Researcher: The target is a C-type lysozyme inhibitor domain-containing protein from Alphaproteobacteria: MSGFAAVALMLGLGLPAAANAEGARIVFDCTGADGTITRFVVAPVETDATGKGPIRVIFSGKTYDGVAASNRGPFQFGTEAEHFALLIEGEADGGGLKAQLHHATATASTLTPFTCETDI

The starting binder is a nanobody, numbered sequentially along its chain: QVQLQESGGGLVQPGGSLRLSCAASGSNFAIYRMGWYRQPPGKQREWVATITSAGMILYADSVKGRFAISRDNAKNTVYLQMNDLKPEDTAVYYCNARRRRVDSWGQGTQVTVSS

This is the structural model for those sequences.
């Protein structure tokens, strides 16, 4: 009376829909006005075909949770107290990528220009 | 070093479409940032579109919504689909490959938008 239902239920479950493979991470080596090089590593966590969705960003020796609006950014990351957005704007003279980092805290909001290399 | 050859240019009426192709050889295409530039008559070369090896895509404001860049790594080819063409799009179009700050350029293909 009891054994038939358990076997049928186990055989009836399909695999959950396969999650999309995590997209390729993007490394940006960004040079500021003073020549200092800052690295951003943007790793997709679960992004759609346009690159929108959850990401992880390695910046300044820390790993942040974040969200990408698309595969070209903006890449938003940080904490409630300290928010970053990396904006990729196009190509600069000389072929590097023109970018800005928006940095916001409770007391300050800045935009820092960068010229970035990728495909390292 | 990578070698680039553009094709698909020609004469088209305003509002028309063209697809440019750029075939790459001599190196591993998949690791390069690819791009399209153009040089209008009497003007400096200007950036049009970029696609990175990871698939990040960027456009100049003047072509957003009209042009689409894509790449096919299996065919070592980058494309530029150009829709709703305007006389201002008349130029020699150049394919570019970039890695580690080293650029390679194609010979260019002429696009002329004229009634």

Where does it sit?

Modeller: On several strands and adjoining loops. Binder R33, Y37, W47 and T50 converge on target E91. CDR2 reaches target F28, R72, I88 and D119, while CDR3 meets G94, G95 and the tail from E117 to I120. All structures and outcomes here come from computer prediction, not experiment.

Researcher: Take R to K at position 33, in CDR1. The arginine pairs with target E91, hydrogen-bonds to G95's backbone and rests on L97. True or false: lysine would bind better.

Modeller: True, as predicted, so it carries forward. K33 keeps the salt bridge and hydrogen bond but leaves L97; the W47–E91 hydrogen bond and R101–E117 salt bridge also go. The contacts don't explain the gain.

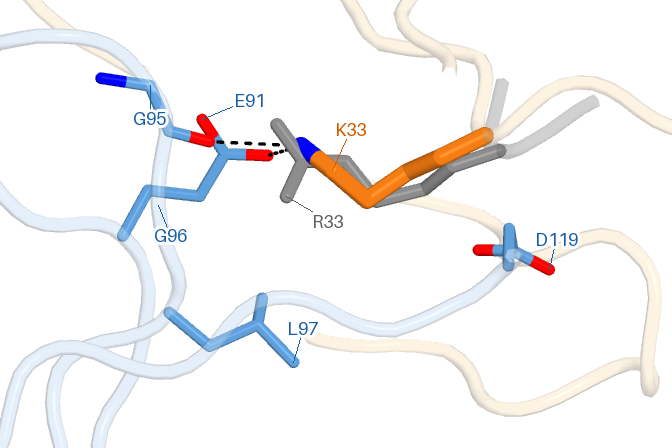
R to K at position 33 near target E91 and G95, with the old side chain gray, the new orange and target residues blue. Each close-up shows one of several predicted models, with close polar atoms joined by dashes; some don't hold up in repeat predictions, and the text doesn't count them.

Researcher: Next, K to R at position 33, S to T at 53 and M to L at 56. In CDR2, S53 hydrogen-bonds to target D119, and M56 lies against F28 and R72. Stronger or weaker?

Modeller: Much weaker in the prediction, with no reliable pose. Restoring arginine may contribute, but the edits can't be separated.

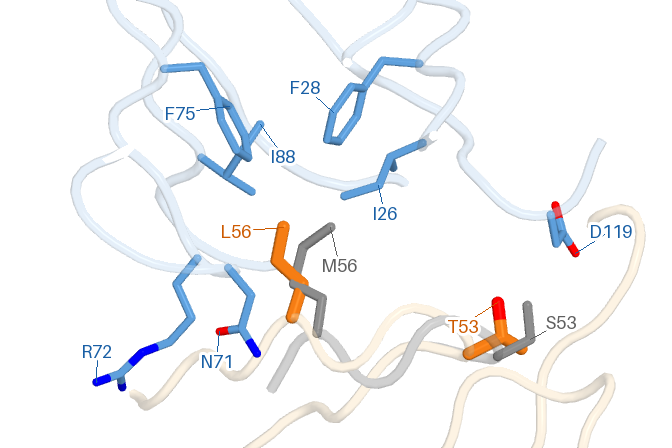
M to L at position 56 and S to T at 53, near target F28, R72 and D119.

Researcher: What about I to R at position 31, S to H at 53 and I to Y at 57? The isoleucines only graze target D119 and R72, respectively. Is this variant a stronger binder?

Modeller: No, it's predicted to be weaker. R31 hydrogen-bonds to target I120, H53 to T118 and Y57 to R72. Losing serine's bonds to D119 and binder L58's packing on R72 may outweigh those additions.

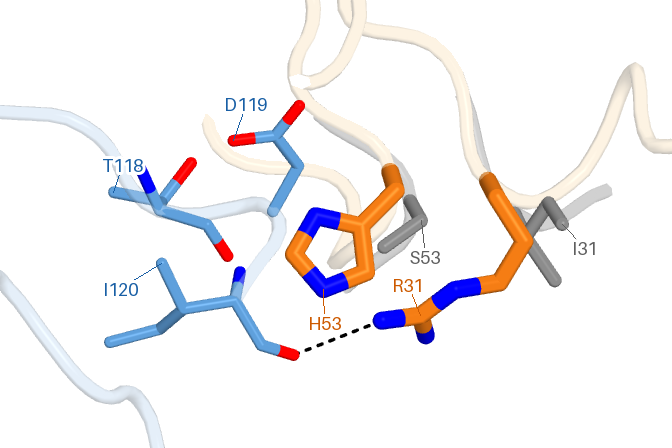
S to H at position 53 and I to R at 31, beside target T118, D119 and I120.

Researcher: Assume I to N at position 31, K to R at 33 and M to L at 56, altering the contacts with target D119, E91 and F28. Does predicted binding drop?

Modeller: Yes, sharply, and no trustworthy pose emerges. The edits at 33 and 56 have now fared badly together twice, though always with a third.

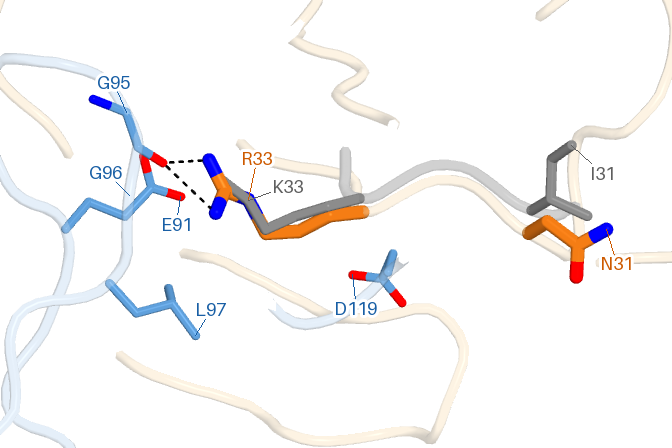
K to R at position 33 and I to N at 31, near target E91 and D119.

Researcher: Consider S to D at position 53, R to K at 100 and R to Q at 101. In CDR3, R100 brushes target D119 and I120, and R101 leans on E117. Would you expect destabilisation?

Modeller: Yes, severe destabilisation is likely; the placement is uncertain. Aspartate beside target D119 and a lost positive charge could both suit this acidic tail poorly.

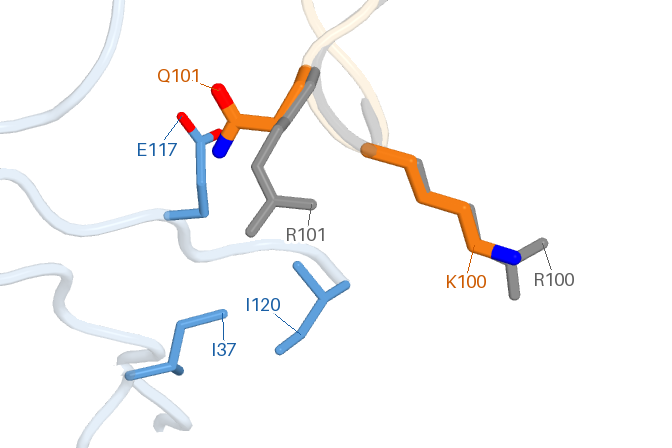
R to Q at position 101 and R to K at 100, near target E117 and I120.

Researcher: Now T to E at position 52, A to G at 54 and I to T at 57, residues that just skim target T118, D119 or R72. True or false: this beats the best design so far.

Modeller: False, it's predicted to fall far short, with no dependable pose. Glutamate might repel D119, and glycine might loosen CDR2.

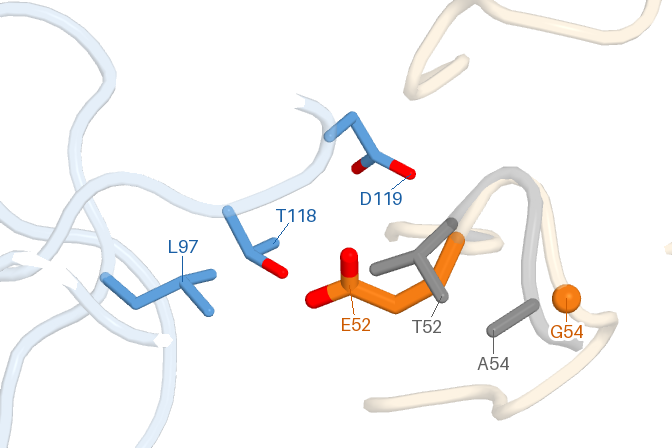
T to E at position 52 and A to G at 54, near target T118 and D119.

Researcher: Does I to R at position 57 alone, replacing that faint contact with target R72, strengthen or weaken the complex?

Modeller: It weakens the modelled complex greatly, leaving no convincing pose. Repulsion from R72 is plausible.

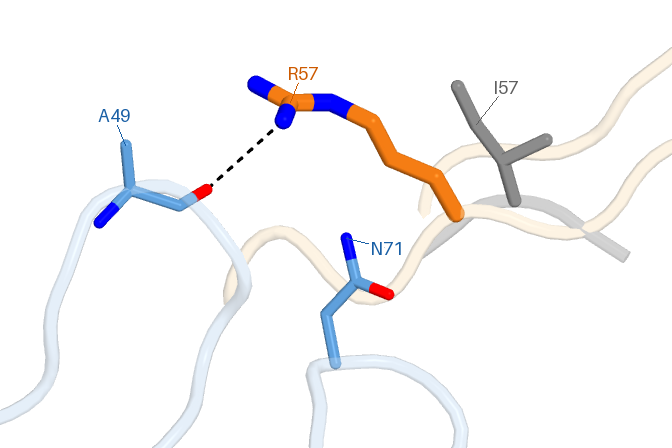
I to R at position 57, near target A49 and N71.

Researcher: And R to P at position 98? This arginine pairs with target E117, hydrogen-bonds to G94's backbone and lies on G95. A stronger binder?

Modeller: No, far weaker by prediction, and without a settled pose. Proline offers neither the charge nor the hydrogen-bond donors, and may distort CDR3.

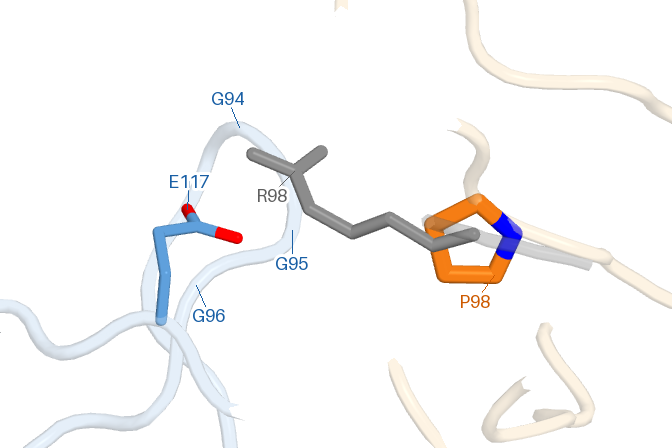
R to P at position 98, by target G94, G95 and E117.

Researcher: Assume T to V at position 52, S to T at 53 and G to L at 55. T52 hardly meets the target's tail, S53 bonds to D119, and G55's backbone bonds to N71. Does binding drop?

Modeller: No, it's predicted to rise, making this the best design so far. The pose shifts: V52 packs against target I26, T118 and I120; T53 against A21, A24, I26 and I120; L55 against V42, A43, P44 and T47. Binder I57 now bonds to N71's backbone, and M56 trades F28 for F75 and I88. Burying more nonpolar surface probably helps, though the credit is shared.

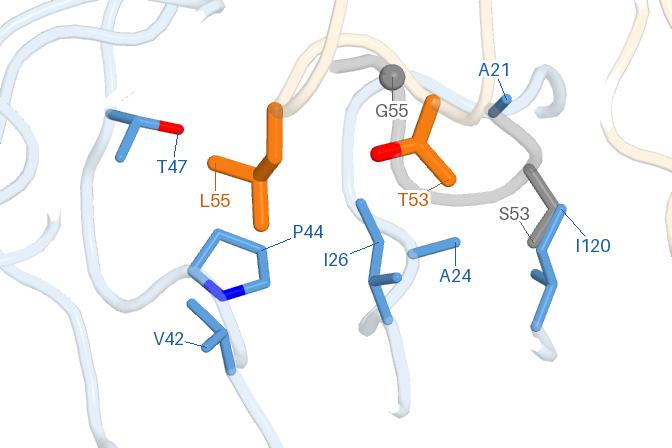
G to L at position 55 and S to T at 53, among target I26, V42, P44 and I120.

Researcher: Next come A to V at position 54, M to S at 56 and I to G at 57. These touch target E22, the R72–F75–I88 patch and N71, respectively. Would you expect destabilisation?

Modeller: Yes, a large one is expected, with no credible pose. Serine and glycine probably remove too much packing.

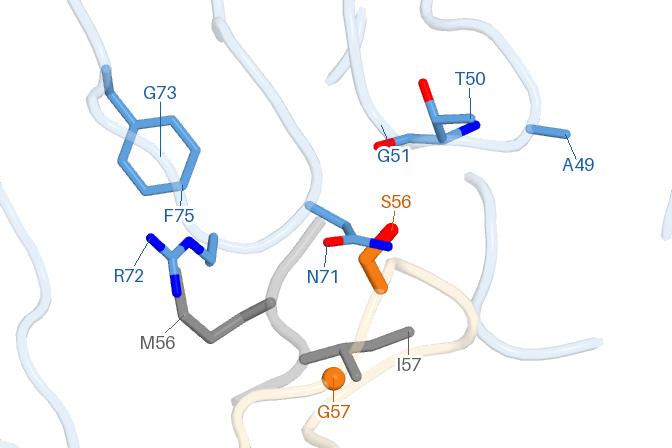
M to S at position 56 and I to G at 57, near target N71, R72 and F75.

Researcher: Take I to A at position 31, T to S at 53 and R to K at 98. I31 grazes the target's tail, T53 sits against I26 and I120, and R98 links G94, G95 and E117. True or false: this binds better.

Modeller: False, predicted binding is much poorer and the pose unresolved. Serine lacks threonine's methyl, and lysine may not bridge all of arginine's partners.

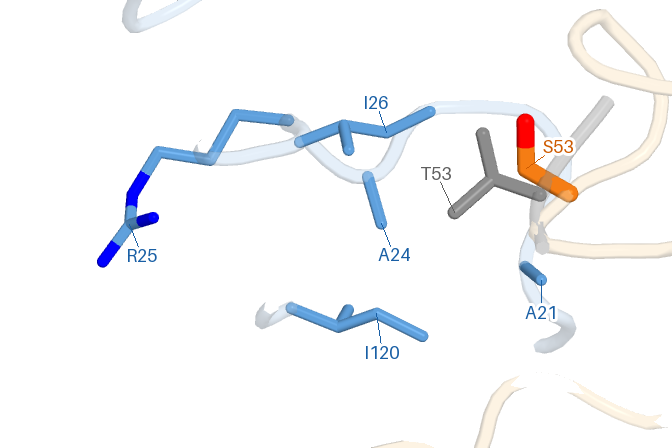
T to S at position 53, near target A24, I26 and I120.

Researcher: What of A to E at position 30, V to I at 52 and M to L at 56? A30 scarcely reaches target I120, while the others pack around I26 and I88. Stronger or weaker?

Modeller: Neither, in the prediction, so the edits aren't kept. E30 stays peripheral, I52 keeps valine's partners, L56 adds target F28, and L55 adds I26 and F75. Similar hydrophobic side chains seem tolerated here.

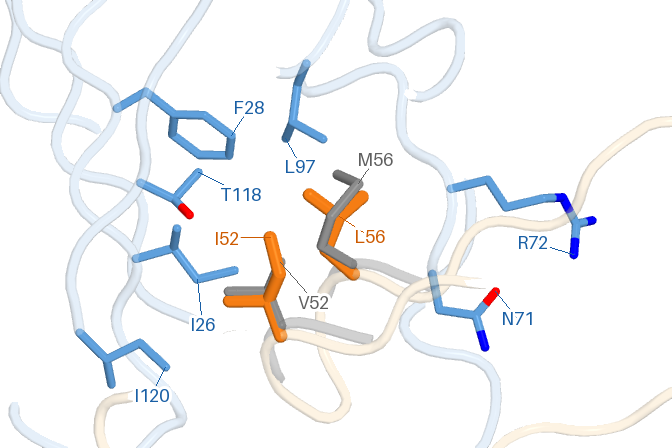
M to L at position 56 and V to I at 52, near target I26, F28 and I120.

Researcher: Try K to Q at position 33, M to N at 56 and R to N at 99. K33 and R99 pair with target E91 and D119, and M56 covers F75 and I88. A stronger binder?

Modeller: No, it's computed to be far weaker, with no firm placement. Removing two salt bridges and putting an amide on a greasy patch could each hurt.

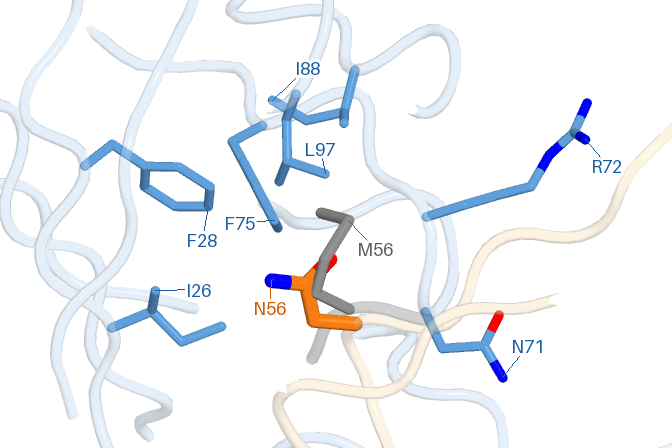
M to N at position 56, near target F28, F75 and I88.

Researcher: Assume K to Y at position 33, L to I at 55 and I to N at 57, which currently engage target E91, the V42–P44 patch and N71. Does binding drop?

Modeller: Yes, it's predicted to plunge, and the pose is unreliable. Tyrosine can't form the salt bridge, though either CDR2 edit may also matter.

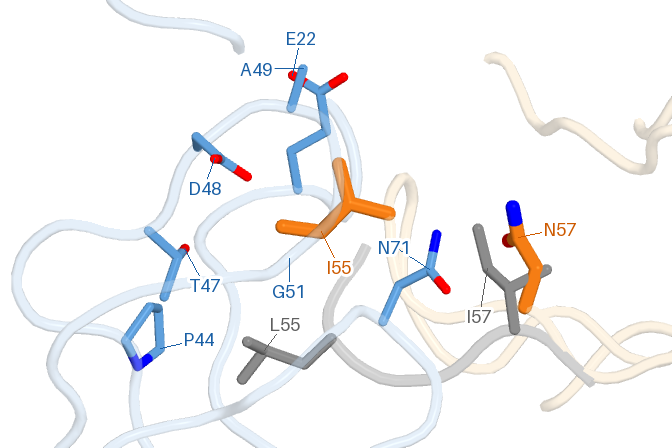
L to I at position 55 and I to N at 57, near target P44, T47 and N71.

Researcher: Would I to N at position 31 alone destabilise the complex? The isoleucine only brushes target D119 and I120.

Modeller: Yes, heavily, according to the prediction. N31 hydrogen-bonds to I120's backbone, and K33 and M56 gain contacts, but T53 loses target I120, L55 loses V42 and M56 loses F75. Isoleucine may help position the neighbouring CDR2 loop.

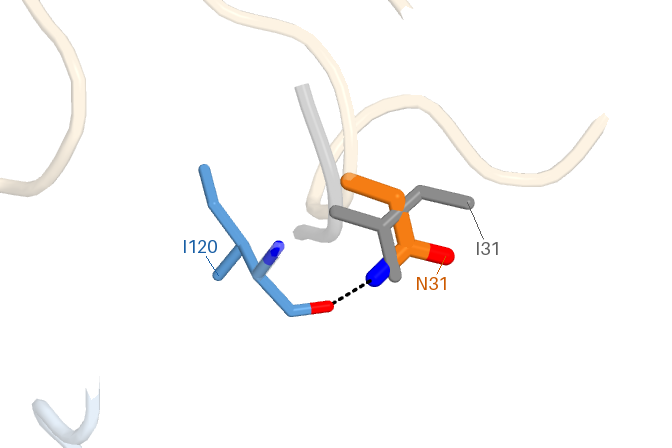
I to N at position 31, beside target I120.

Researcher: Consider N to G at position 28, M to L at 56 and R to G at 101. N28 has no lasting target contact, M56 meets R72, F75 and I88, and R101 pairs with E117. True or false: this outperforms the best design so far.

Modeller: True, it's predicted to bind better, and is kept. G28 stays clear, and L56 swaps target F75 for F28. G101's backbone bonds to E117, and R100's to T118, while V52 leaves T118 and T53 leaves A24. Glycine may let CDR3 settle along the target strand, but no edit is isolated.

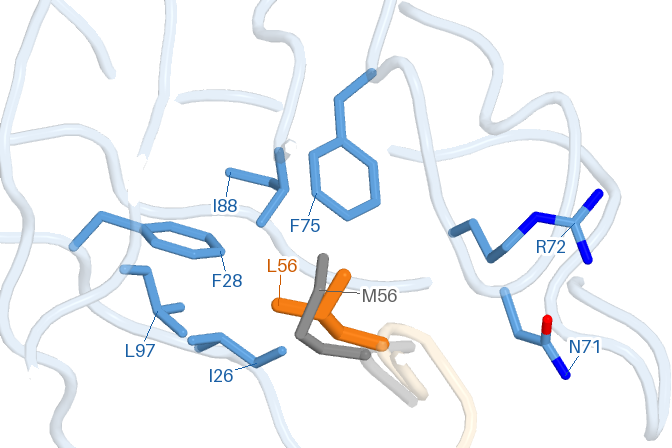
M to L at position 56, near target F28, R72 and I88.

Researcher: Which design is best overall?

Modeller: That last variant, with a confidently modelled interface and far better predicted binding than the start: QVQLQESGGGLVQPGGSLRLSCAASGSGFAIYKMGWYRQPPGKQREWVATIVTALLILYADSVKGRFAISRDNAKNTVYLQMNDLKPEDTAVYYCNARRRGVDSWGQGTQVTVSS

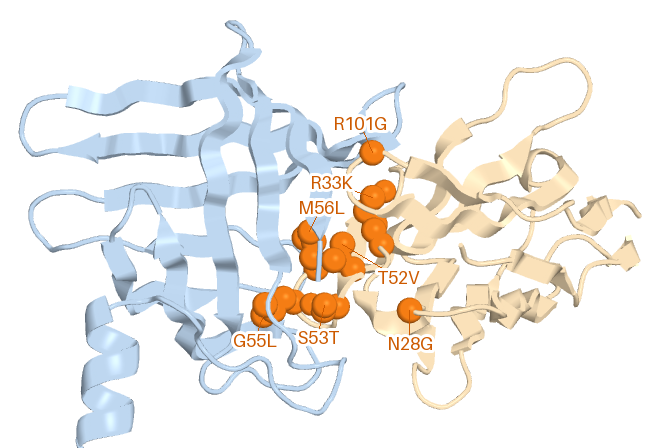
The final complex, with the target pale blue, the binder pale orange and side chains differing from the start as orange spheres.

Researcher: So what does this target want?

Modeller: The predictions favor positive charges facing its acids: binder K33 at target E91, supported by hydrogen bonds from Y37 and T50, plus R98 at E117 and R99 at D119. They favor nonpolar CDR2 packing: V52 and T53 against target I26 and I120, L55 against V42 and P44, and L56 and L58 around I88. Backbone bonds from binder I57, R100 and G101 complete the interface.

They disfavor proline at 98, arginine at 57 and asparagine at 31, even though the isoleucines at 57 and 31 initially make little contact. Less certainly, since these come with other edits, they argue against acids at 52 or 53, small polar residues at 56 and losing the charge at 33.